Student: A tryptophan on one strand stands out at this site on RsfS, a ribosomal silencing factor from Chloroflexota.

The target is: MRRAAAAAGASRRDVRLDGLQLAREVVDALVDRQASDVVLLDLQGLSTFTDYFVIASADSERQLRALVEAVDEVSASHDGSRRSNRPRWEGRNEDGWRLADLGDTVVHIFAVEQRAYYNLEGLWRRAREVVHIQ

The starting minibinder is: QLFFKFKFENLTTESFFEFFFQFDIDYSKELRKTKGKDKELYKLKIKEAKDDLKDVAKEVDRRFPDGADKPERRFMKAIIRLFLRSLKKLQ

Folding the sequences together gives this model.
Amino acid sequence: MRRAAAAAGASRRDVRLDGLQLAREVVDALVDRQASDVVLLDLQGLSTFTDYFVIASADSERQLRALVEAVDEVSASHDGSRRSNRPRWEGRNEDGWRLADLGDTVVHIFAVEQRAYYNLEGLWRRAREVVHIQ
Amino acid sequence: QLFFKFKFENLTTESFFEFFFQFDIDYSKELRKTKGKDKELYKLKIKEAKDDLKDVAKEVDRRFPDGADKPERRFMKAIIRLFLRSLKKLQ
Repeated sequence: MRRAAAAAGASRRDVRLDGLQLAREVVDALVDRQASDVVLLDLQGLSTFTDYFVIASADSERQLRALVEAVDEVSASHDGSRRSNRPRWEGRNEDGWRLADLGDTVVHIFAVEQRAYYNLEGLWRRAREVVHIQ
Repeated sequence: QLFFKFKFENLTTESFFEFFFQFDIDYSKELRKTKGKDKELYKLKIKEAKDDLKDVAKEVDRRFPDGADKPERRFMKAIIRLFLRSLKKLQ
């Protein structure tokens, strides 16, 4: 067994290959900040444009801002020496929605009322729910 | 094609997003079929998708005339920009 080479290769490949790992870390960060109804959808095989959607609810504009910051922190910690991968946020906190493109993962954060209005996960009802944390 | 018929109906926020995500499914299928097999057709399909997204953006502007600064308009435009950026990455 080539333990040293495997360990080095596994570490690098884990960072490069695991868009699901980034999506799961985003979910964890949102849950840690008390987001509700956190959903991770697997869009592989359905969309060429992104692999995962993460959708979460915020109870207030202040919490929505804090959730945006949590996603920024996760994204920064995944930024290796290979690339700068800053989130490009859309929306305004007062709109009750924010959207970030992290490459293989797209994150939507909604105020509860706006989430029901847009019904984004209802549009992707063919996608598999990898995670659903109420 | 698909967008010609949809453009002539009354758009609601719900019907816009249903149509848009079906658009993503349809173009993703077409792009997978041509990638690595027909370089010129692949490039043409990407351009066609980008042109269609720009037409959808114009339709959003017609729904919200005179620069109405509404959260719905900003959200629809943000989704369109997301897919335009994704298509740019494919080139």

Tutor: That is the target's Trp97. Binder helix 3 crosses it, while helix 1 runs along the target's helical residues and the loop bearing Phe49. All structures and binding outcomes here are model predictions, not assay measurements.

Student: What does the first trial, F75A in helix 3, do?

Tutor: It underperforms the starting design in silico. Binder Phe75 lies against the target's Trp97, Phe110 and Tyr118, whereas alanine reaches only Trp97. The small methyl group probably leaves this aromatic patch underfilled.

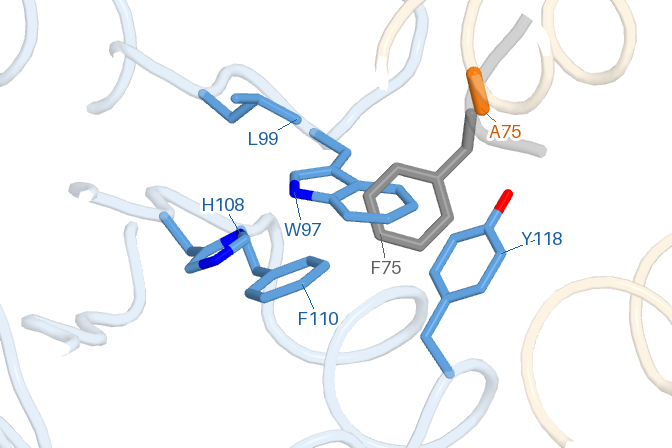
F75A near target Trp97, Phe110 and Tyr118, with the old side chain gray, the new one orange and target residues blue. Only one of the repeated predictions is pictured each time, with dashes for its possible hydrogen bonds; a bond that most other predictions lack is treated as absent in the text.

Student: And D69K, in the binder's loop?

Tutor: Predicted binding is about the same. Asp69 forms a salt bridge with target Arg92, and lysine finds no lasting partner, so that bridge seems dispensable.

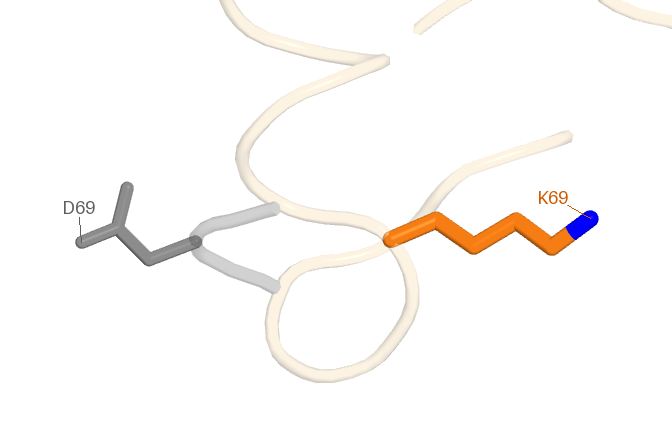
D69K, with the old binder overlaid on the new pose and no target residue close enough to draw.

Student: What about R81K, in helix 3?

Tutor: The predicted effect is neutral. Lysine keeps arginine's salt bridge to target Glu90 and also rests against it. Either positive side chain appears to serve.

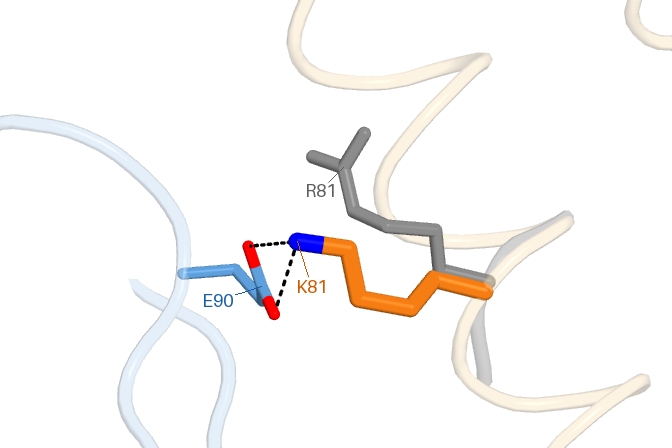
R81K beside target Glu90.

Student: How does D24F, in helix 1, fare?

Tutor: It roughly ties in silico, so the starting design remains the current lead. Phenylalanine keeps aspartate's contacts with target Phe49 and Trp124 but cannot hydrogen-bond to Ser47. Binder Arg32 gains target Thr48, while binder Thr13 leaves Tyr117 and Tyr118. Gains and losses may cancel.

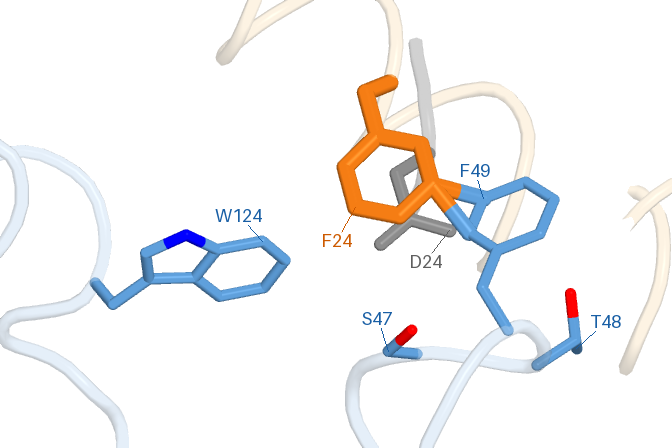
D24F among target Ser47, Thr48, Phe49 and Trp124.

Student: What happens with F21Y, in the same helix?

Tutor: The modelled interface improves, making this the current lead. Tyrosine retains the target's Leu123 and Trp124 but gives up Leu120. Binder Ile25 now meets target Leu46, and binder Tyr27 meets Phe49. The added hydroxyl shows no hydrogen bond to the target, so the benefit may lie in how the helix sits.

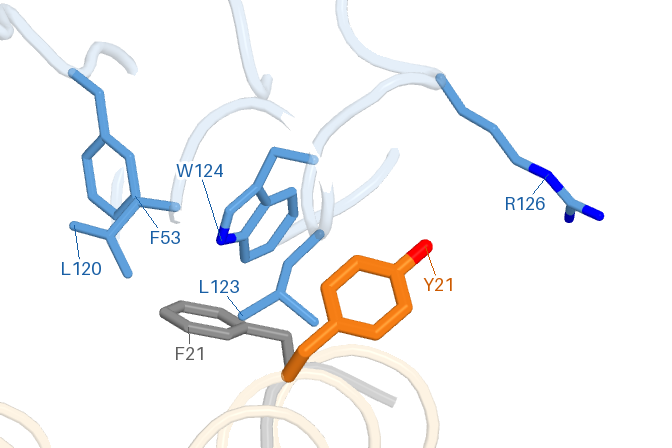
F21Y near target Leu120, Leu123 and Trp124.

Student: And E72D, in helix 3?

Tutor: It is predicted to diminish binding. Glu72 lies against target Tyr117 and, in the starting design, Tyr118. Aspartate hydrogen-bonds to both, yet the new contacts of binder Ile25 and Tyr27 vanish. Perhaps the shorter side chain reaches the tyrosines only by shifting the binder.

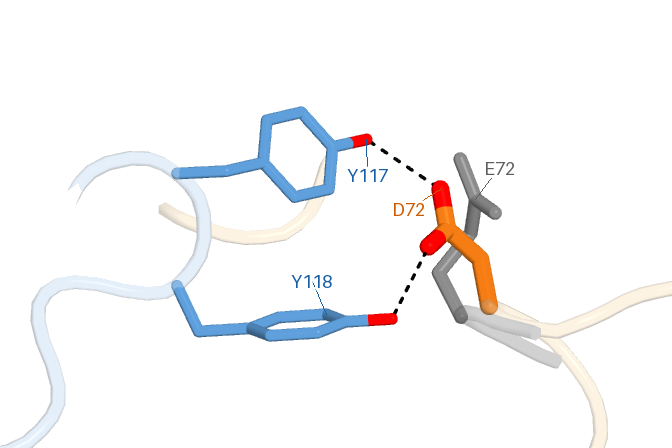
E72D beside target Tyr117 and Tyr118.

Student: What does S86A do, further along that helix?

Tutor: It outperforms the current lead in silico and replaces it, with Tyr21 retained. Serine hydrogen-bonds to the backbone of target Phe49; alanine simply nestles against that residue. Binder Leu90 joins it there, and binder Arg85 settles against target Asp101. Alanine favors helices and suits a nonpolar neighbor, which plausibly outweighs the lost bond.

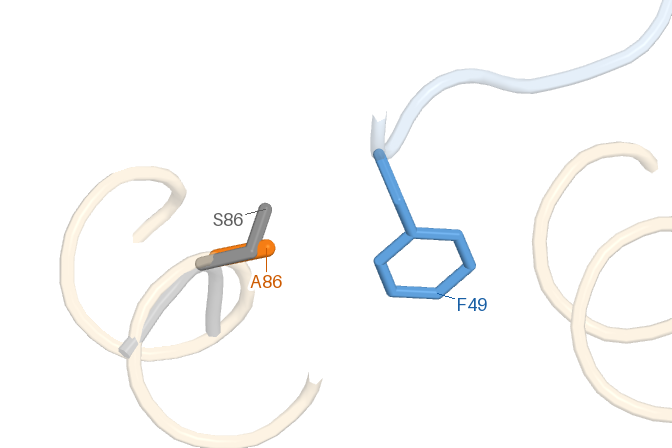
S86A beside target Phe49.

Student: How about Y21M?

Tutor: The predicted effect is negative. Tyrosine sits against target Leu123 and Trp124, while methionine only grazes them and Arg126. Binder Ile25 also loses target Leu46. A flexible chain seems a poor substitute for the broad ring.

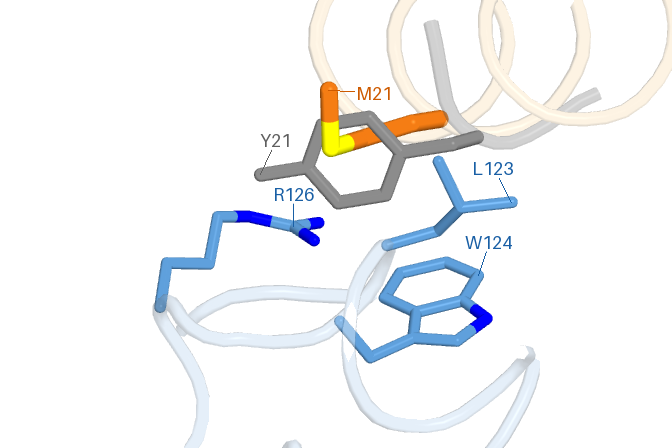
Y21M near target Leu123, Trp124 and Arg126.

Student: And S28A, in helix 1?

Tutor: The modelled interface deteriorates sharply. Binder Ser28 hydrogen-bonds to both the side chain and backbone of target Thr48, whereas alanine merely brushes the loop. Binder Asp24 picks up bonds to Thr48, apparently without compensating, and binder Ile25 loses Leu46 and Trp124. Unlike at position 86, this hydroxyl seems to anchor its helix.

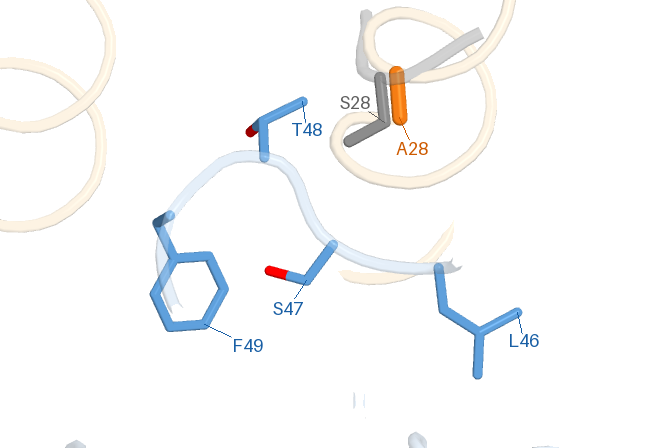
S28A beside target Leu46, Ser47, Thr48 and Phe49.

Student: What of Y21F, now that Ala86 is present?

Tutor: It underperforms in silico. Both rings contact target Leu123 and Trp124, but with phenylalanine, binder Arg85 no longer rests against Asp101 and binder Leu90 leaves Phe49. Tyrosine is preferred with either residue at 86, though its own contacts do not explain why.

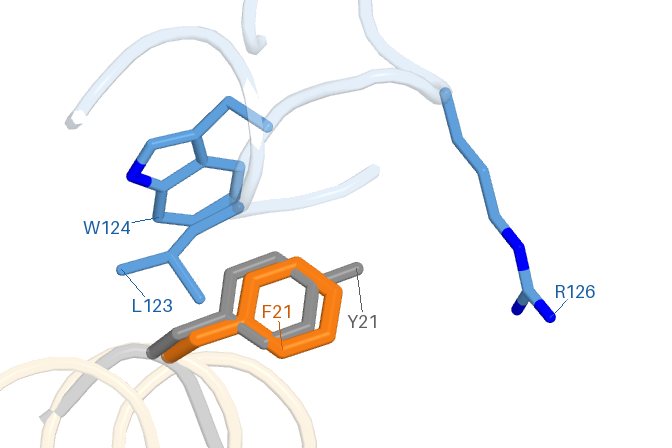
Y21F near target Leu123, Trp124 and Arg126.

Student: What does E14N, early in helix 1, do?

Tutor: This substitution is predicted to diminish binding. Neither residue holds a steady target contact, so the cause looks indirect. Binder Thr13 loses Tyr117 and binder Tyr21 loses Trp124, though binder Glu18 gains a salt bridge to target Arg125. Asparagine is less favorable in helices and may disturb this one.

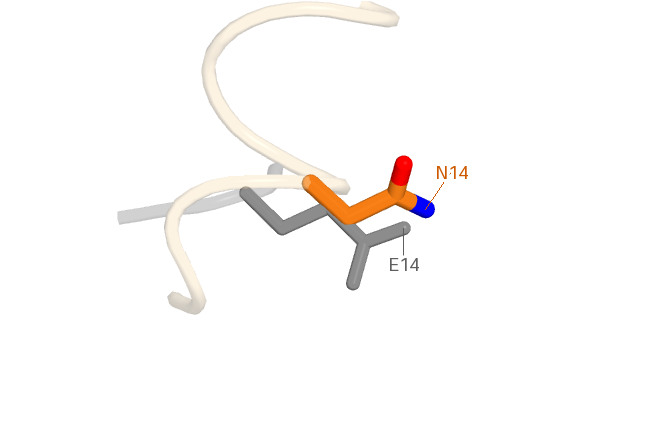
E14N, with no target residue close enough to draw.

Student: And P71A, near the start of helix 3?

Tutor: The predicted effect is strongly negative. Alanine keeps proline's contact with target Asp95 and its backbone hydrogen bond to Trp97, so local contacts do not account for it. Farther off, binder Ile25 and Arg32 lose their target partners. Proline's rigidity may help set the binder's orientation.

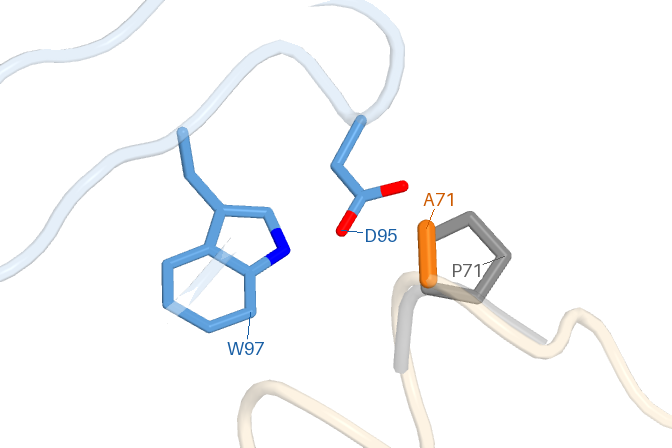
P71A beside target Asp95 and Trp97.

Student: What about P71Q?

Tutor: It underperforms by a wide margin in silico. Glutamine still touches target Asp95, but the backbone bond to Trp97 goes, and binder Phe75 loses target His108. Both replacements free the backbone, which fits a need for proline's ring.

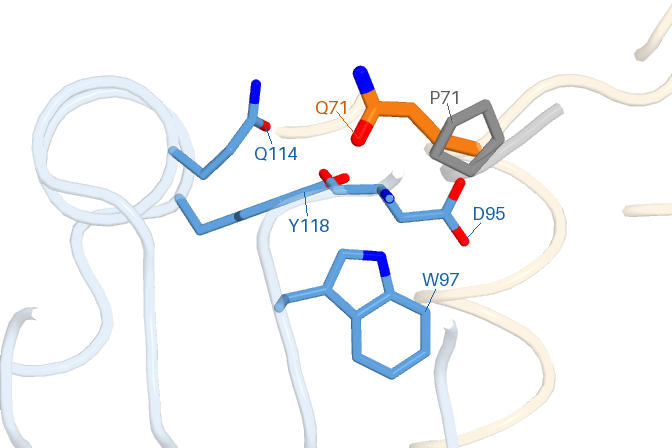
P71Q near target Asp95, Trp97, Gln114 and Tyr118.

Student: How does A78I, midway along helix 3, fare?

Tutor: The modelled interface deteriorates greatly. Alanine fits against target Glu90 and Trp97; isoleucine keeps only Glu90. Binder Ile79 reaches Trp97 instead, while binder Asp24 and Ile25 lose target Trp124. The branched side chain is probably too bulky for this spot.

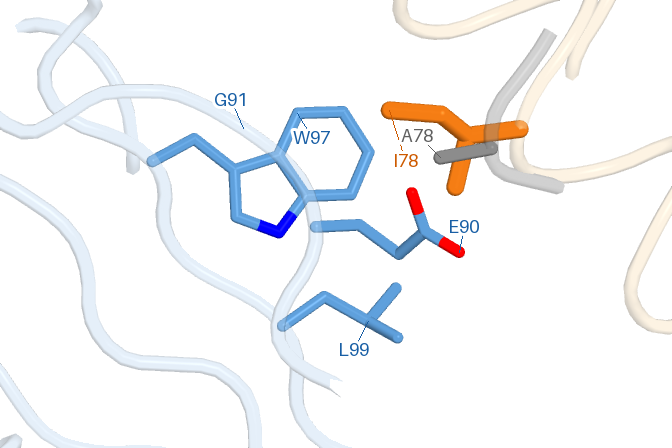
A78I among target Glu90, Gly91, Trp97 and Leu99.

Student: And R74V, a turn earlier?

Tutor: It is predicted to diminish binding severely. Binder Arg74 forms a salt bridge with target Asp95 and lies against Arg92, despite their like charges. Valine only skims target Gly91, and binder Ile25 and Arg32 lose their contacts. It lacks both reach and charge, and either could matter.

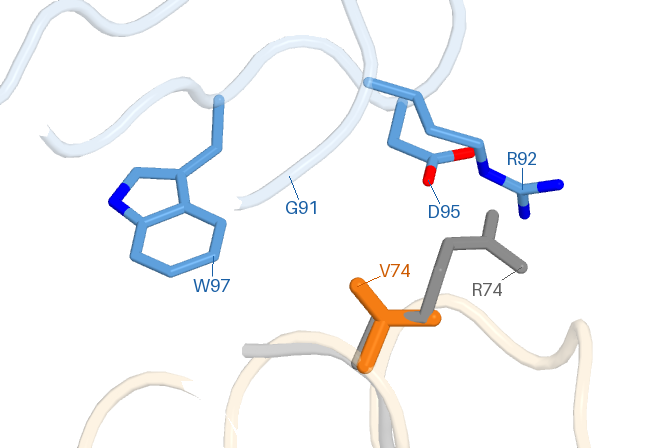
R74V near target Gly91, Arg92, Asp95 and Trp97.

Student: What happens with R74Y?

Tutor: The predicted effect is heavily negative. Tyrosine makes only glancing contact with target Arg92 and Trp97, the Asp95 bridge is absent, and helix 1 loses the same contacts. Size alone does not replace arginine, suggesting that its charge matters.

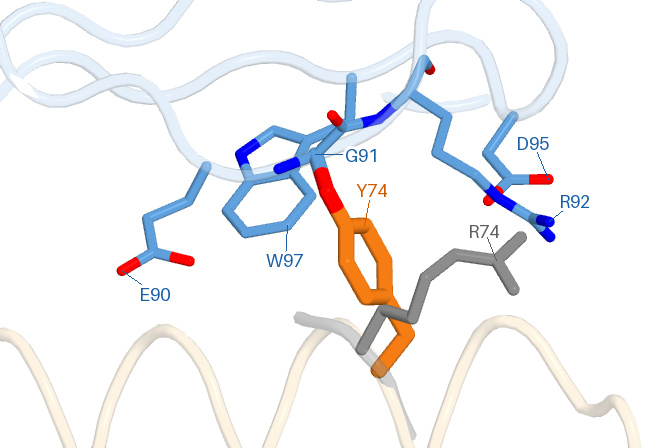
R74Y near target Glu90, Arg92, Asp95 and Trp97.

Student: Which design is best overall?

Tutor: The one carrying F21Y and S86A. It far outperforms the starting design in silico, with a confidently modelled interface.

Its sequence is: QLFFKFKFENLTTESFFEFFYQFDIDYSKELRKTKGKDKELYKLKIKEAKDDLKDVAKEVDRRFPDGADKPERRFMKAIIRLFLRALKKLQ

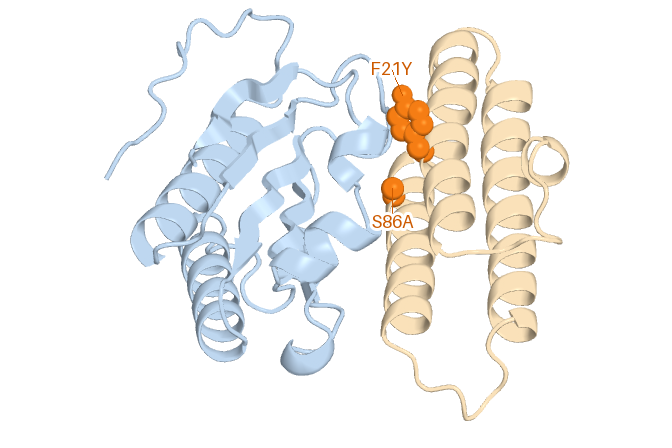
The final complex, with the target pale blue, the binder pale orange and side chains differing from the start as orange spheres.

Student: So what does this target want from a binder?

Tutor: Around target Trp97, the predictions favor rigid Pro71, positively charged Arg74 reaching Asp95, a large ring like Phe75 on the aromatic patch, and small Ala78. Along the target's Thr48 and Phe49 loop, they favor a hydrogen-bonding serine at binder position 28 and a small nonpolar alanine at 86. Against target Leu123 and Trp124, tyrosine at 21 is preferred to phenylalanine or methionine.

Binder positions 24, 69 and 81 tolerate the substitutions tried. The predictions argue against replacing Pro71, removing Arg74's charge or Ser28's hydroxyl, shrinking Phe75 or enlarging Ala78. They also disfavor asparagine at 14, and aspartate at 72 despite its added hydrogen bonds.